# Reading an antibody interface on a DUF6985 protein

The surface this antibody Fv covers is a patch of largely hydrophobic strands, bordered by loops and helices rich in lysine and acidic residues. It belongs to the target, a DUF6985 domain-containing protein from Bacillota. Every structure and binding effect described here is computed, not measured.

Target sequence: MNKQKIKIWGRSFDLPVMIKEYDNNGATDVQKDACSKMGDGSILWDSSKDGVEKYIIKNGLKENGIKEVDNIFKYVMPKSIYIPQTSKRTVGILCDYKFDKEHGLAIVFENEKYKKVGLEDIII

Starting design: VH: EVQLLESGGGLVQPGGSLRLSCAASGFTLSLYIMNWVRQAPGKGLEWVSSIIVLVGLIYYADSVKGRFTISRDNSKNTLYLQMNSLRAEDTAVYYCAGKKLFGNRVVWGQGTTVTVSS VL: DIQMTQSPSSLSASVGDRVTITCRSSQRDIHHVNWYQQKPGKAPKLLIFVVDWLQSGVPSRFRGSGSETDFTLTISGLQPEDSATYYCQQDLDYPYTFGGGTKVEIK

Predicted starting complex, target first:
Amino acid sequence: MNKQKIKIWGRSFDLPVMIKEYDNNGATDVQKDACSKMGDGSILWDSSKDGVEKYIIKNGLKENGIKEVDNIFKYVMPKSIYIPQTSKRTVGILCDYKFDKEHGLAIVFENEKYKKVGLEDIII
Amino acid sequence: EVQLLESGGGLVQPGGSLRLSCAASGFTLSLYIMNWVRQAPGKGLEWVSSIIVLVGLIYYADSVKGRFTISRDNSKNTLYLQMNSLRAEDTAVYYCAGKKLFGNRVVWGQGTTVTVSS
Amino acid sequence: DIQMTQSPSSLSASVGDRVTITCRSSQRDIHHVNWYQQKPGKAPKLLIFVVDWLQSGVPSRFRGSGSETDFTLTISGLQPEDSATYYCQQDLDYPYTFGGGTKVEIK
């Protein structure tokens, strides 16, 4: 299995990489470029921290009167890396998510920059 | 609602073949890791094979590599397990199970029984 | 391959008891450990995922815990309907592996 070691929010993971391919054409040059440029770079992954924390607070912790995240991994657990076939270099970290157990949580990066966080429909 | 229904089990002699089917209803396979898991009489659960449907990646347990083939027919929303060169130790209840690629929706079928005996 | 070693293989306890089932992985930093309950003649039912997250509709008397290599399922206030076999499972890396199971019997 193709795996990528990453360090995100202070914790290391060795995650499977799933590349979306259509027909027998294999990965596109954009997808290959996304893979090569992602590296194990904690700076890229950590840039998502504020956005993910705000999302968790707005969409989960607010109901319980909690206004800050003390340990992000209590709510979000990375599971895999997904590379859709799009016109931009796109990488998603697909996570299990405590406050929407059915849909999980996706963290989207485009062109080596954090873009957005949300449920499965923002990247699938 | 969401369901998985296995079929195709039965009694077969050693060296024989069977094809198991798993029909999904109430959901499509595309966002699931689909699995075959078996349980021999009086024994624990044993993972057999997976397909990550979104990307077409397939994995097998060492005990079945080269003999079993997992596949799917998206138009029929159905998972298959082709079992060749069957052995007595393949005797088990075979479960079809789906787990969302991310998220925790898990669906299990009721199982279909395969008995390999002379 | 990641091996999951589960203990005990069986136990007998009374209604109201607290029971503890353990599962040890052969590798460190396992962060995706599931617990299943299986009753005779039935398919397994997911109780706990991601080590300690309770599945929807599962009674709160079930609790998962653990880190690194050691993982625990605890049932506080055992009920008659908890008579079943329990399995831990890792779904971090292929091949996916289950523990050997723990049969829980009610006295």
């Amino acid at each position: 299995m193709n795996k990528q070691k990453i360090k995100i929010w202070g914790r290391s993971f060795d995650l499977p990489v799933m590349i979306k391919e259509y027909d027998n054409n294999g990965a596109t040059d954009v997808q290959k470029d996304a893979c090569s440029k992602m590296g194990d770079g904690s700076i890229l992954w950590d840039s998502s921290k504020d956005g993910v924390e705000k999302y968790i607070i707005k969409n989960g912790l607010k109901e319980n009167g909690i206004k800050e995240v003390d340990n992000i991994f209590k709510y979000v657990m990375p599971k895999s890396i997904y590379i859709p076939q799009t016109s931009k270099r796109t990488v998603g970290i697909l996570c299990d998510y405590k406050f929407d157990k059915e849909h999980g949580l996706a963290i989207v990066f485009e062109n080596e920059k954090y873009k957005k966080v949300g449920l499965e429909d923002i990247i699938i | 609602e969401v369901q998985l229904l296995e079929s195709g089990g039965g009694l077969v002699q050693p060296g024989g073949s069977l094809r198991l089917s798993c029909a999904a209803s109430g959901f499509t396979l595309s966002l699931y890791i689909m699995n075959w898991v078996r349980q021999a009489p009086g024994k624990g659960l044993e993972w057999v094979s997976s397909i990550i449907v979104l990307v077409g990646l397939i994995y097998y347990a060492d005990s079945v590599k080269g003999r079993f083939t997992i596949s799917r027919d998206n138009s029929k929303n159905t998972l298959y397990l082709q079992m060749n060169s069957l052995r007595a130790e393949d005797t088990a209840v075979y479960y079809c199970a789906g787990k969302k690629l991310f998220g925790n929706r898990v669906v299990w079928g009721q199982g279909t029984t395969v008995t390999v005996s002379s | 391959d990641i091996q999951m070693t589960q203990s005990p293989s069986s136990l007998s306890a009374s209604v109201g008891d607290r029971v503890t089932i353990t599962c040890r992985s052969s590798q460190r930093d396992i962060h995706h450990v599931n617990w299943y309950q299986q009753k005779p003649g039935k398919a397994p039912k997911l109780l706990i995922f991601v080590v300690d997250w309770l599945q929807s509709g599962v009674p709160s008397r079930f609790r998962g815990s653990g880190s690194e290599t050691d993982f625990t399922l605890t049932i506080s206030g055992l009920q008659p309907e908890d008579s079943a076999t329990y399995y831990c499972q890792q779904d971090l890396d292929y091949p996916y592996t289950f523990g050997g199971g723990t049969k829980v019997e009610i006295k």

Binder residues carry HC (heavy chain) or LC (light chain), numbered sequentially along each chain; unprefixed residues are the target's. Each trial is compared with the parent sequence, the best design so far.

## Trial 1: HC L to F at position 54, L to M at position 101

Is predicted binding diminished in this variant?

Result: Yes, greatly.

In CDR-H2, HC F54 keeps leucine's backbone hydrogen bond to K20 and its packing against Y82 and I124. In CDR-H3, HC M101 holds M18 but loses L94, and HC G103 loses its bond to D96. Either change could be responsible.

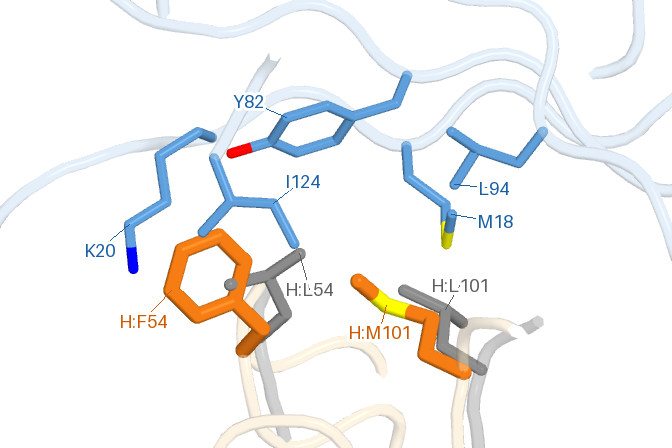
HC L to F at 54 and L to M at 101 near M18, Y82 and L94, with old side chains gray, new ones orange and target residues blue. These views use one predicted model apiece and draw its polar contacts as dashes; only those that persist from model to model count as bonds in the text.

## Trial 2: HC L to F at position 31, F to S at position 102

Do these changes leave predicted affinity intact?

Result: Yes, it is about the same, and the parent sequence stays.

HC F31, in CDR-H1, keeps I124 but loses E120. HC S102 gives up the ring's packing against L94, G104 to A106 and I124, retains E120, and hydrogen-bonds to the H103 backbone. That polar bond may offset the lost packing.

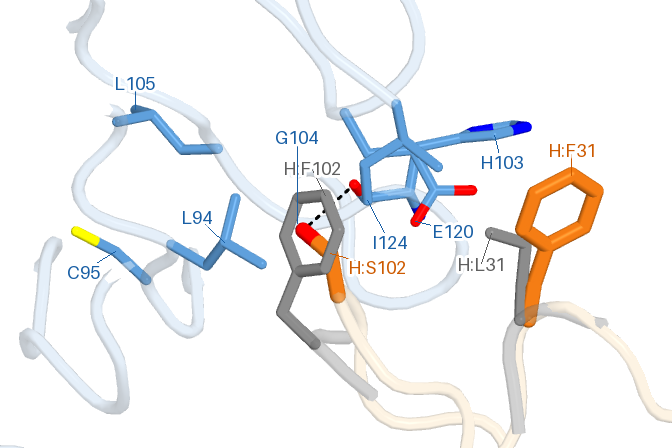
HC F to S at 102 and L to F at 31 near L94, H103, E120 and I124.

## Trial 3: LC V to M at position 50

Is this a neutral change for predicted binding?

Result: No, it is highly detrimental.

LC V50, in CDR-L2, rests against M77 and D96. Methionine yields no reliable bound model, suggesting that a longer side chain does not fit.

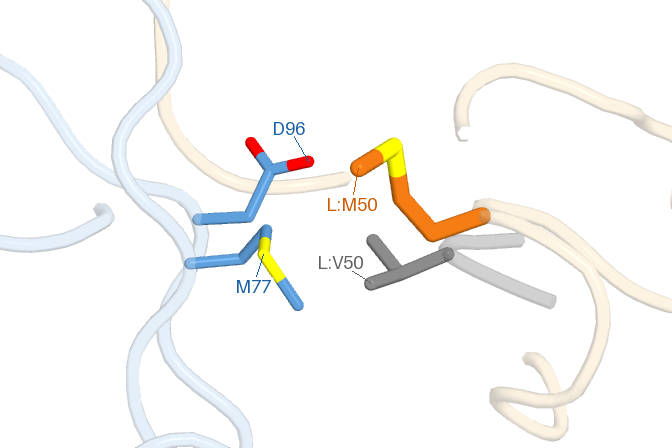
LC V to M at 50 near M77 and D96.

## Trial 4: LC W to Y at position 53, L to R at position 54

How would you characterise the impact on the modelled bound state?

Result: It is strongly destabilised.

LC W53 spreads across K74 to V76 and D96 to K98, while the LC L54 backbone bonds to K101. The variant cannot be placed with confidence. Tyrosine offers less surface, and arginine brings positive charge near lysines; either might hurt.

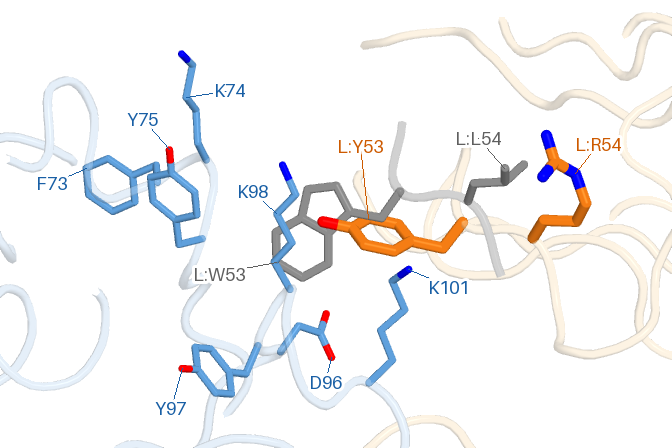
LC W to Y at 53 and L to R at 54 near Y75, Y97, K98 and K101.

## Trial 5: HC G to N at position 103

Is this change likely to harm binding?

Result: Yes, the predicted harm is large.

HC N103 keeps glycine's backbone bond to D96 and adds bonds to the K101 and E102 backbones. However, HC N104 loses its backbone pairing with K101, and LC H32 stops packing against D96. Accommodating a side chain here may disturb the neighbours.

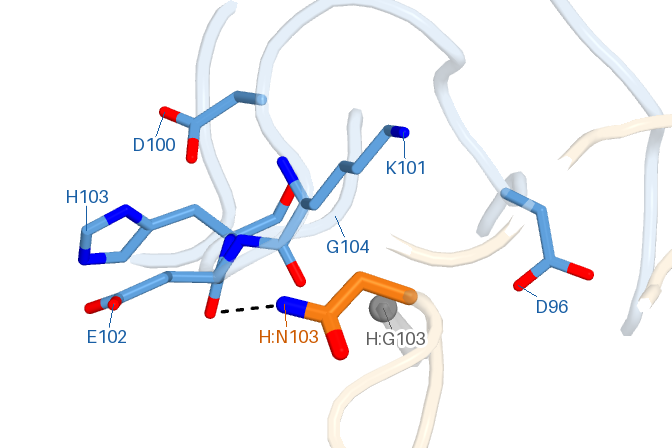
HC G to N at 103 near D96, K101, E102 and H103.

## Trial 6: HC K to H at position 100, L to V at position 101

Is the predicted effect on affinity positive, negative, or null?

Result: Positive, and both changes enter the parent sequence.

HC H100 gives up lysine's salt bridge to E120 and bond to the E102 backbone. HC V101 loses L94 but keeps M18 and gains a backbone bond to K79. Nearby, HC N104 pairs with the E102 backbone and HC V55 reaches I19. The loop may sit better overall, though neither change is tested alone.

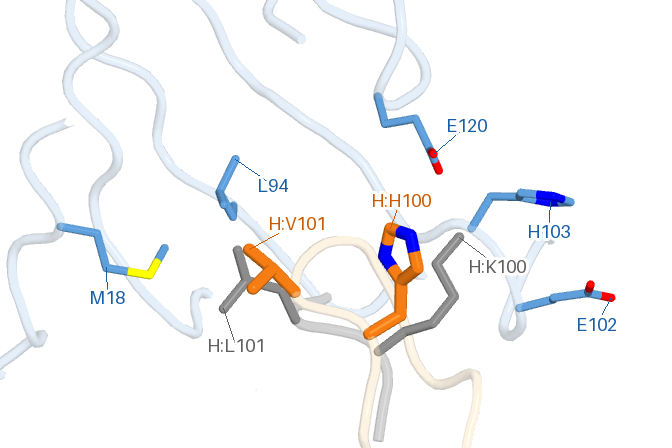
HC L to V at 101 and K to H at 100 near M18, L94, E102 and E120.

## Trial 7: HC L to Y at position 54, G to E at position 103

Does this variant show diminished binding in the prediction?

Result: Yes, sharply diminished.

In the parent sequence, HC L54 meets K20 and Y82, and the HC G103 backbone bonds to K79. No dependable complex emerges with the changes. Both add bulk, and glutamate brings negative charge toward D96 and E102.

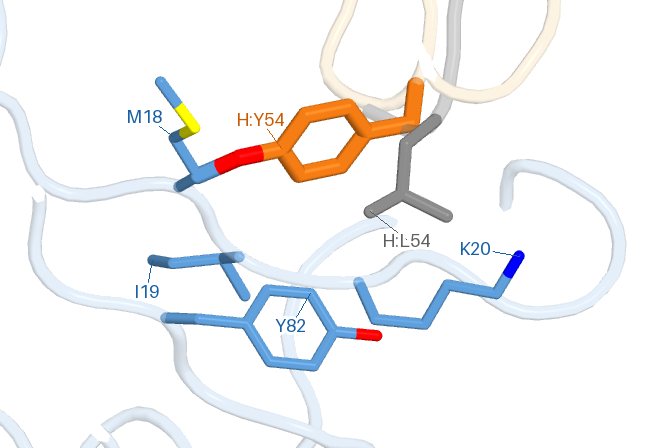
HC L to Y at 54 near M18, I19, K20 and Y82.

## Trial 8: HC L to G at position 54, LC H to Y at position 31

Does computed affinity survive these changes intact?

Result: No, it drops steeply.

HC G54 has no side chain to lay against Y82, and its backbone bonds to E21 instead of K20. In CDR-L1, LC Y31 keeps histidine's contacts with F13 and M77, but LC H32 loses M77 and its bond to D96. Both sites could contribute.

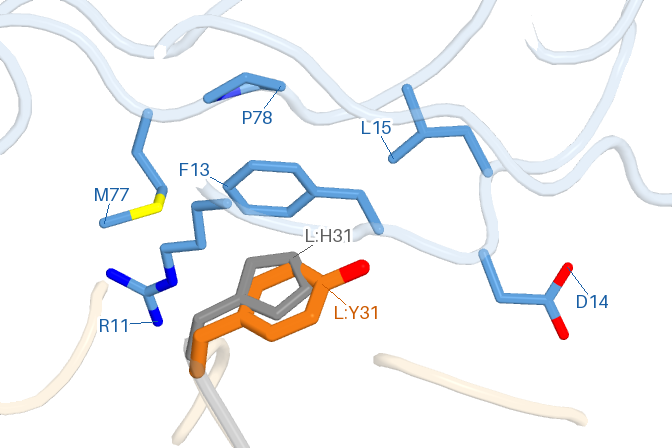
LC H to Y at 31 near F13, L15 and M77.

## Trial 9: HC L to F at position 54, V to S at position 101

Is this pair neutral as far as predicted binding goes?

Result: No, it is very detrimental.

HC F54 retains K20 and Y82 and adds M18 and I124. HC S101 loses valine's hold on M18 and K79, and HC N104 no longer pairs with E102. Serine may be too small and polar to cover M18, although the phenylalanine could also explain the loss.

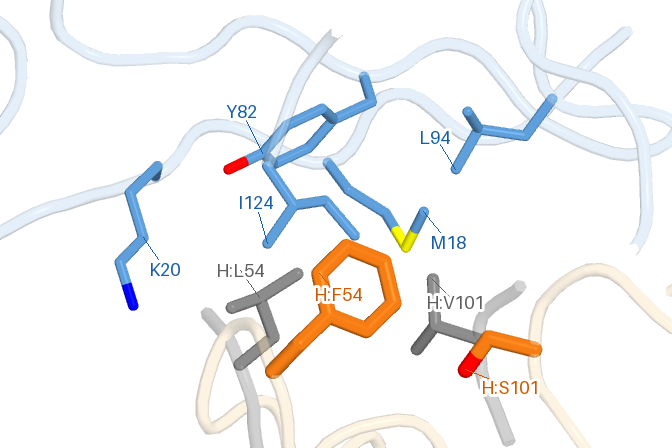
HC L to F at 54 and V to S at 101 near M18, K20 and Y82.

## Trial 10: HC F to L at position 102

What does this change do to the modelled bound state?

Result: It stabilises it, and joins the parent sequence.

HC L102 keeps L94 and E120 but trades I123 and I124 for G104 and L105, while HC L54 picks up I124. A branched aliphatic side chain seems to fit this recess better than a flat ring.

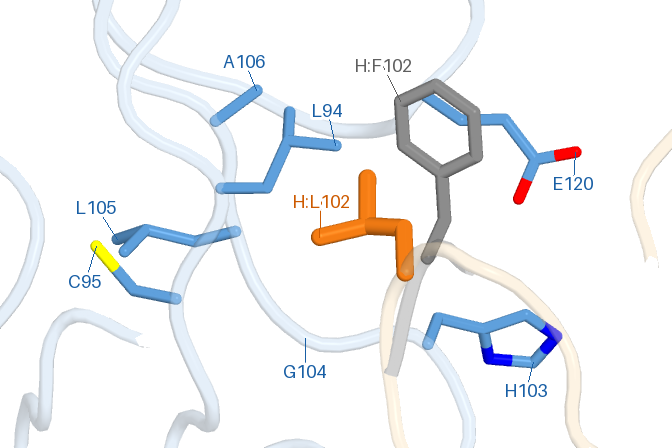
HC F to L at 102 near L94, G104, L105 and E120.

## Trial 11: HC L to D at position 31, L to P at position 54

Are these changes likely to be harmful to binding?

Result: Yes, they are predicted to be very harmful.

Both leucines pack against I124, which HC D31 only grazes. HC P54 loses Y82, I124 and the bond to K20. Proline lacks a backbone hydrogen to donate, and aspartate may be repelled by E120 and D121.

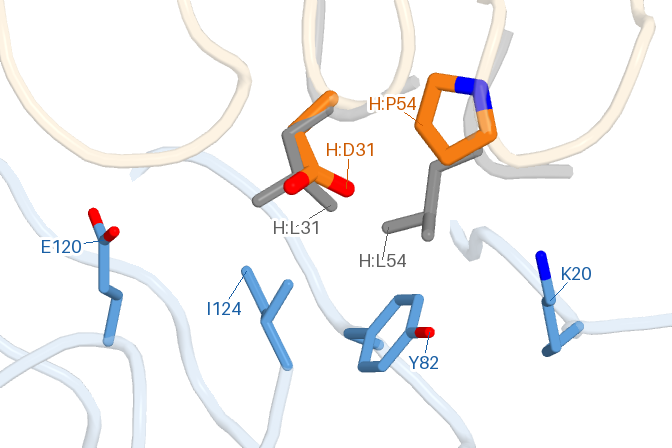
HC L to P at 54 and L to D at 31 near K20, Y82, E120 and I124.

## Trial 12: LC F to W at position 49, L to Q at position 92

Is the computed effect on affinity positive, negative, or null?

Result: Strongly negative.

LC W49, in the framework, touches D96 and K101 as phenylalanine does. LC Q92, in CDR-L3, loses only faint contacts with K3, P16 and K79. The harm may be indirect, since HC L102 slips off G104 and L105, and HC N104 loses E102.

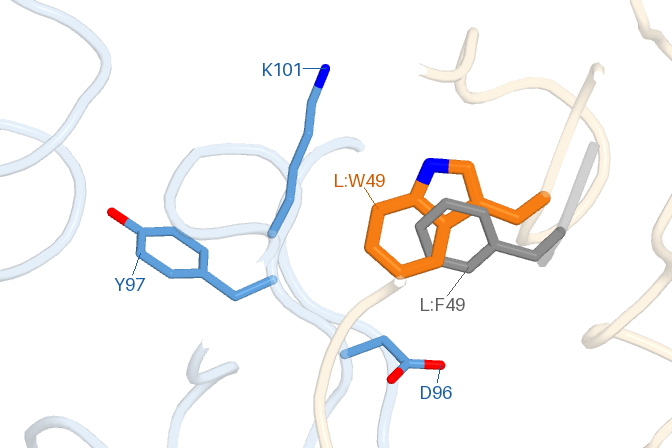
LC F to W at 49 near D96, Y97 and K101.

## Trial 13: HC L to P at position 102, G to W at position 103

Is modelled binding diminished here?

Result: Yes, severely.

HC L102 occupies the recess by L94, and HC G103 skims C95, D96 and the K101 to G104 loop. The variant has no trustworthy placement. Proline restricts the backbone and tryptophan needs room, so either could distort CDR-H3.

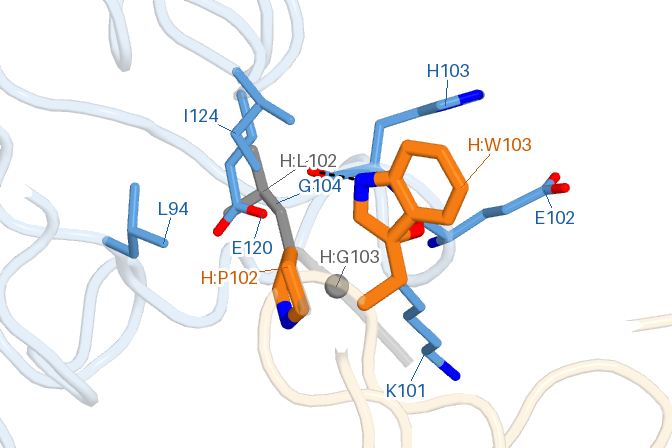
HC L to P at 102 and G to W at 103 near L94, H103 and G104.

## Trial 14: LC H to Q at position 31, V to Y at position 50

Is predicted affinity left intact?

Result: No, it falls a long way.

Both original residues touch M77, with LC H31 also on F13 and LC V50 on D96. The new complex cannot be modelled reliably. Crowding at LC position 50 would echo trial 3, but glutamine may share the blame.

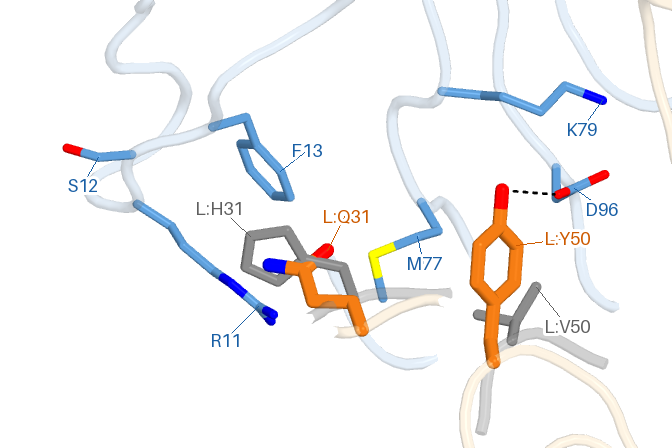
LC H to Q at 31 and V to Y at 50 near F13, M77 and D96.

## Trial 15: LC F to N at position 49, Y to L at position 94

Are these changes neutral for predicted binding?

Result: Yes, roughly, so the parent sequence stays.

Packing against D96 and K101 fades with LC N49, as does packing against M1 with LC L94. LC W53 reaches K101 and LC H32 bonds to the P78 backbone, perhaps compensating. Neither ring appears essential.

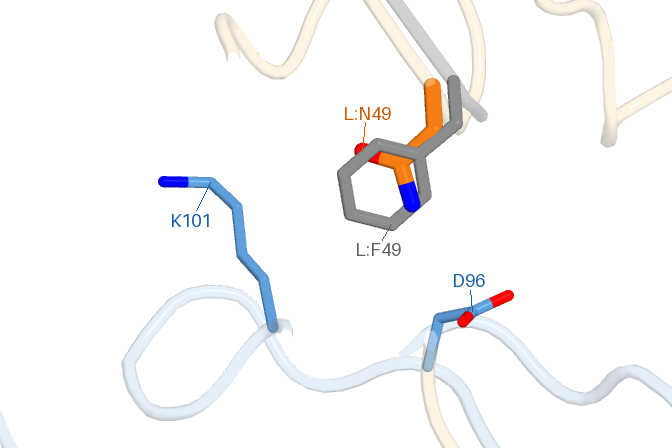
LC F to N at 49 near D96 and K101.

## Trial 16: HC L to F at position 54

How would you describe this change's impact on the computed bound state?

Result: The bound state is greatly destabilised.

HC F54 preserves leucine's contacts with K20, Y82 and I124 and adds packing against K20, so the contacts do not explain the loss. Because it is harmful alone, this change could also account for trials 1 and 9.

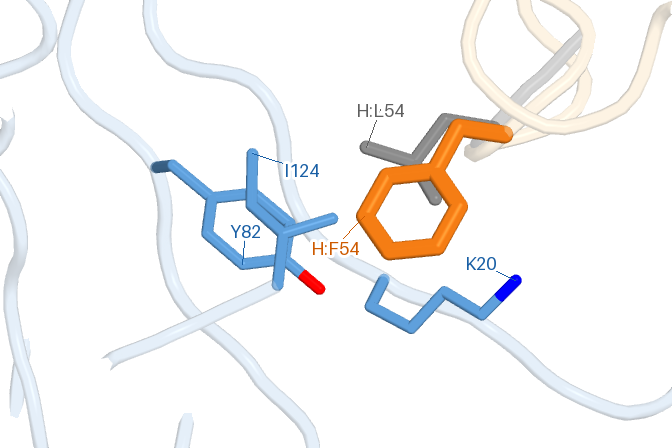
HC L to F at 54 near K20, Y82 and I124.

## Trial 17: HC L to R at position 31, LC I to L at position 30

Is this pair likely to harm binding?

Result: No, it is predicted to be beneficial, and both changes are kept.

HC R31 retains leucine's packing against I124, bonds to that residue's backbone, and forms salt bridges with E120 and D121. LC position 30 makes no lasting target contact before or after. Charge complementarity is a plausible explanation, though the changes are not tested separately.

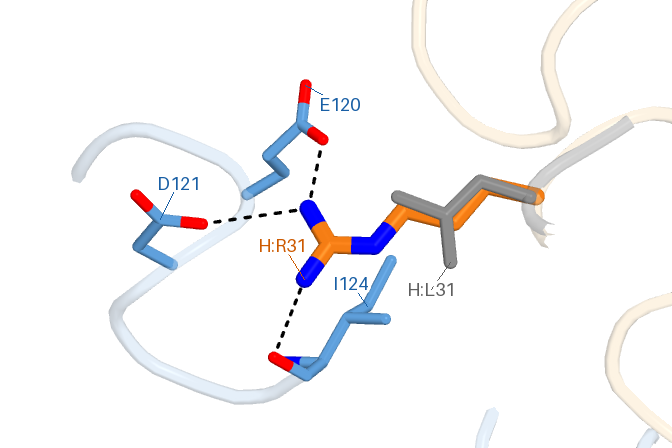
HC L to R at 31 near E120, D121 and I124.

## What this target wants from a binder

The best design comes from trial 17, with a confidently modelled interface and far better predicted binding than the start. It carries HC R31, H100, V101 and L102, plus LC L30.

Final design: VH: EVQLLESGGGLVQPGGSLRLSCAASGFTLSRYIMNWVRQAPGKGLEWVSSIIVLVGLIYYADSVKGRFTISRDNSKNTLYLQMNSLRAEDTAVYYCAGKHVLGNRVVWGQGTTVTVSS VL: DIQMTQSPSSLSASVGDRVTITCRSSQRDLHHVNWYQQKPGKAPKLLIFVVDWLQSGVPSRFRGSGSETDFTLTISGLQPEDSATYYCQQDLDYPYTFGGGTKVEIK

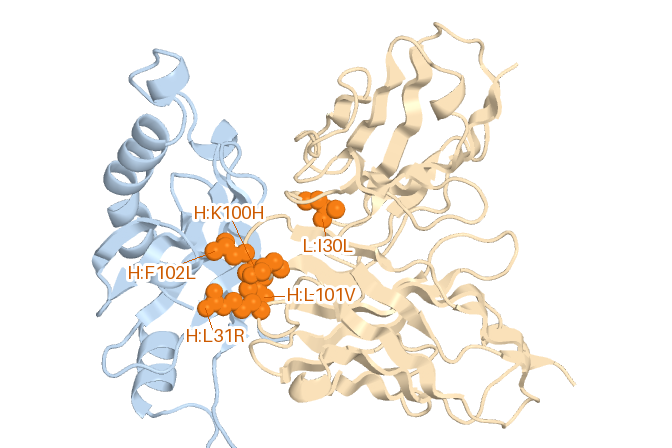
The final complex, with the target pale blue, the binder pale orange and changed side chains as orange spheres.

The predictions favor aliphatic side chains on the hydrophobic patch: HC L54 against Y82 and I124, HC V101 on M18, HC L102 by L94 and L105, and LC V50 on M77. LC W53 supplies a broad ring across Y75, Y97 and K98.

Around that patch, they favor complementary polar groups. HC R31 and R105 meet acidic E120, to which HC H100 hydrogen-bonds. LC D91 and D93 pair with K79 and K3, LC H32 bonds to D96, and HC N104 pairs with the K101 and E102 backbones.

They disfavor enlarging LC V50, giving HC G103 a side chain, or replacing HC L54, although several of those replacements occur only in pairs. Extra contacts alone do not make a better predicted binder.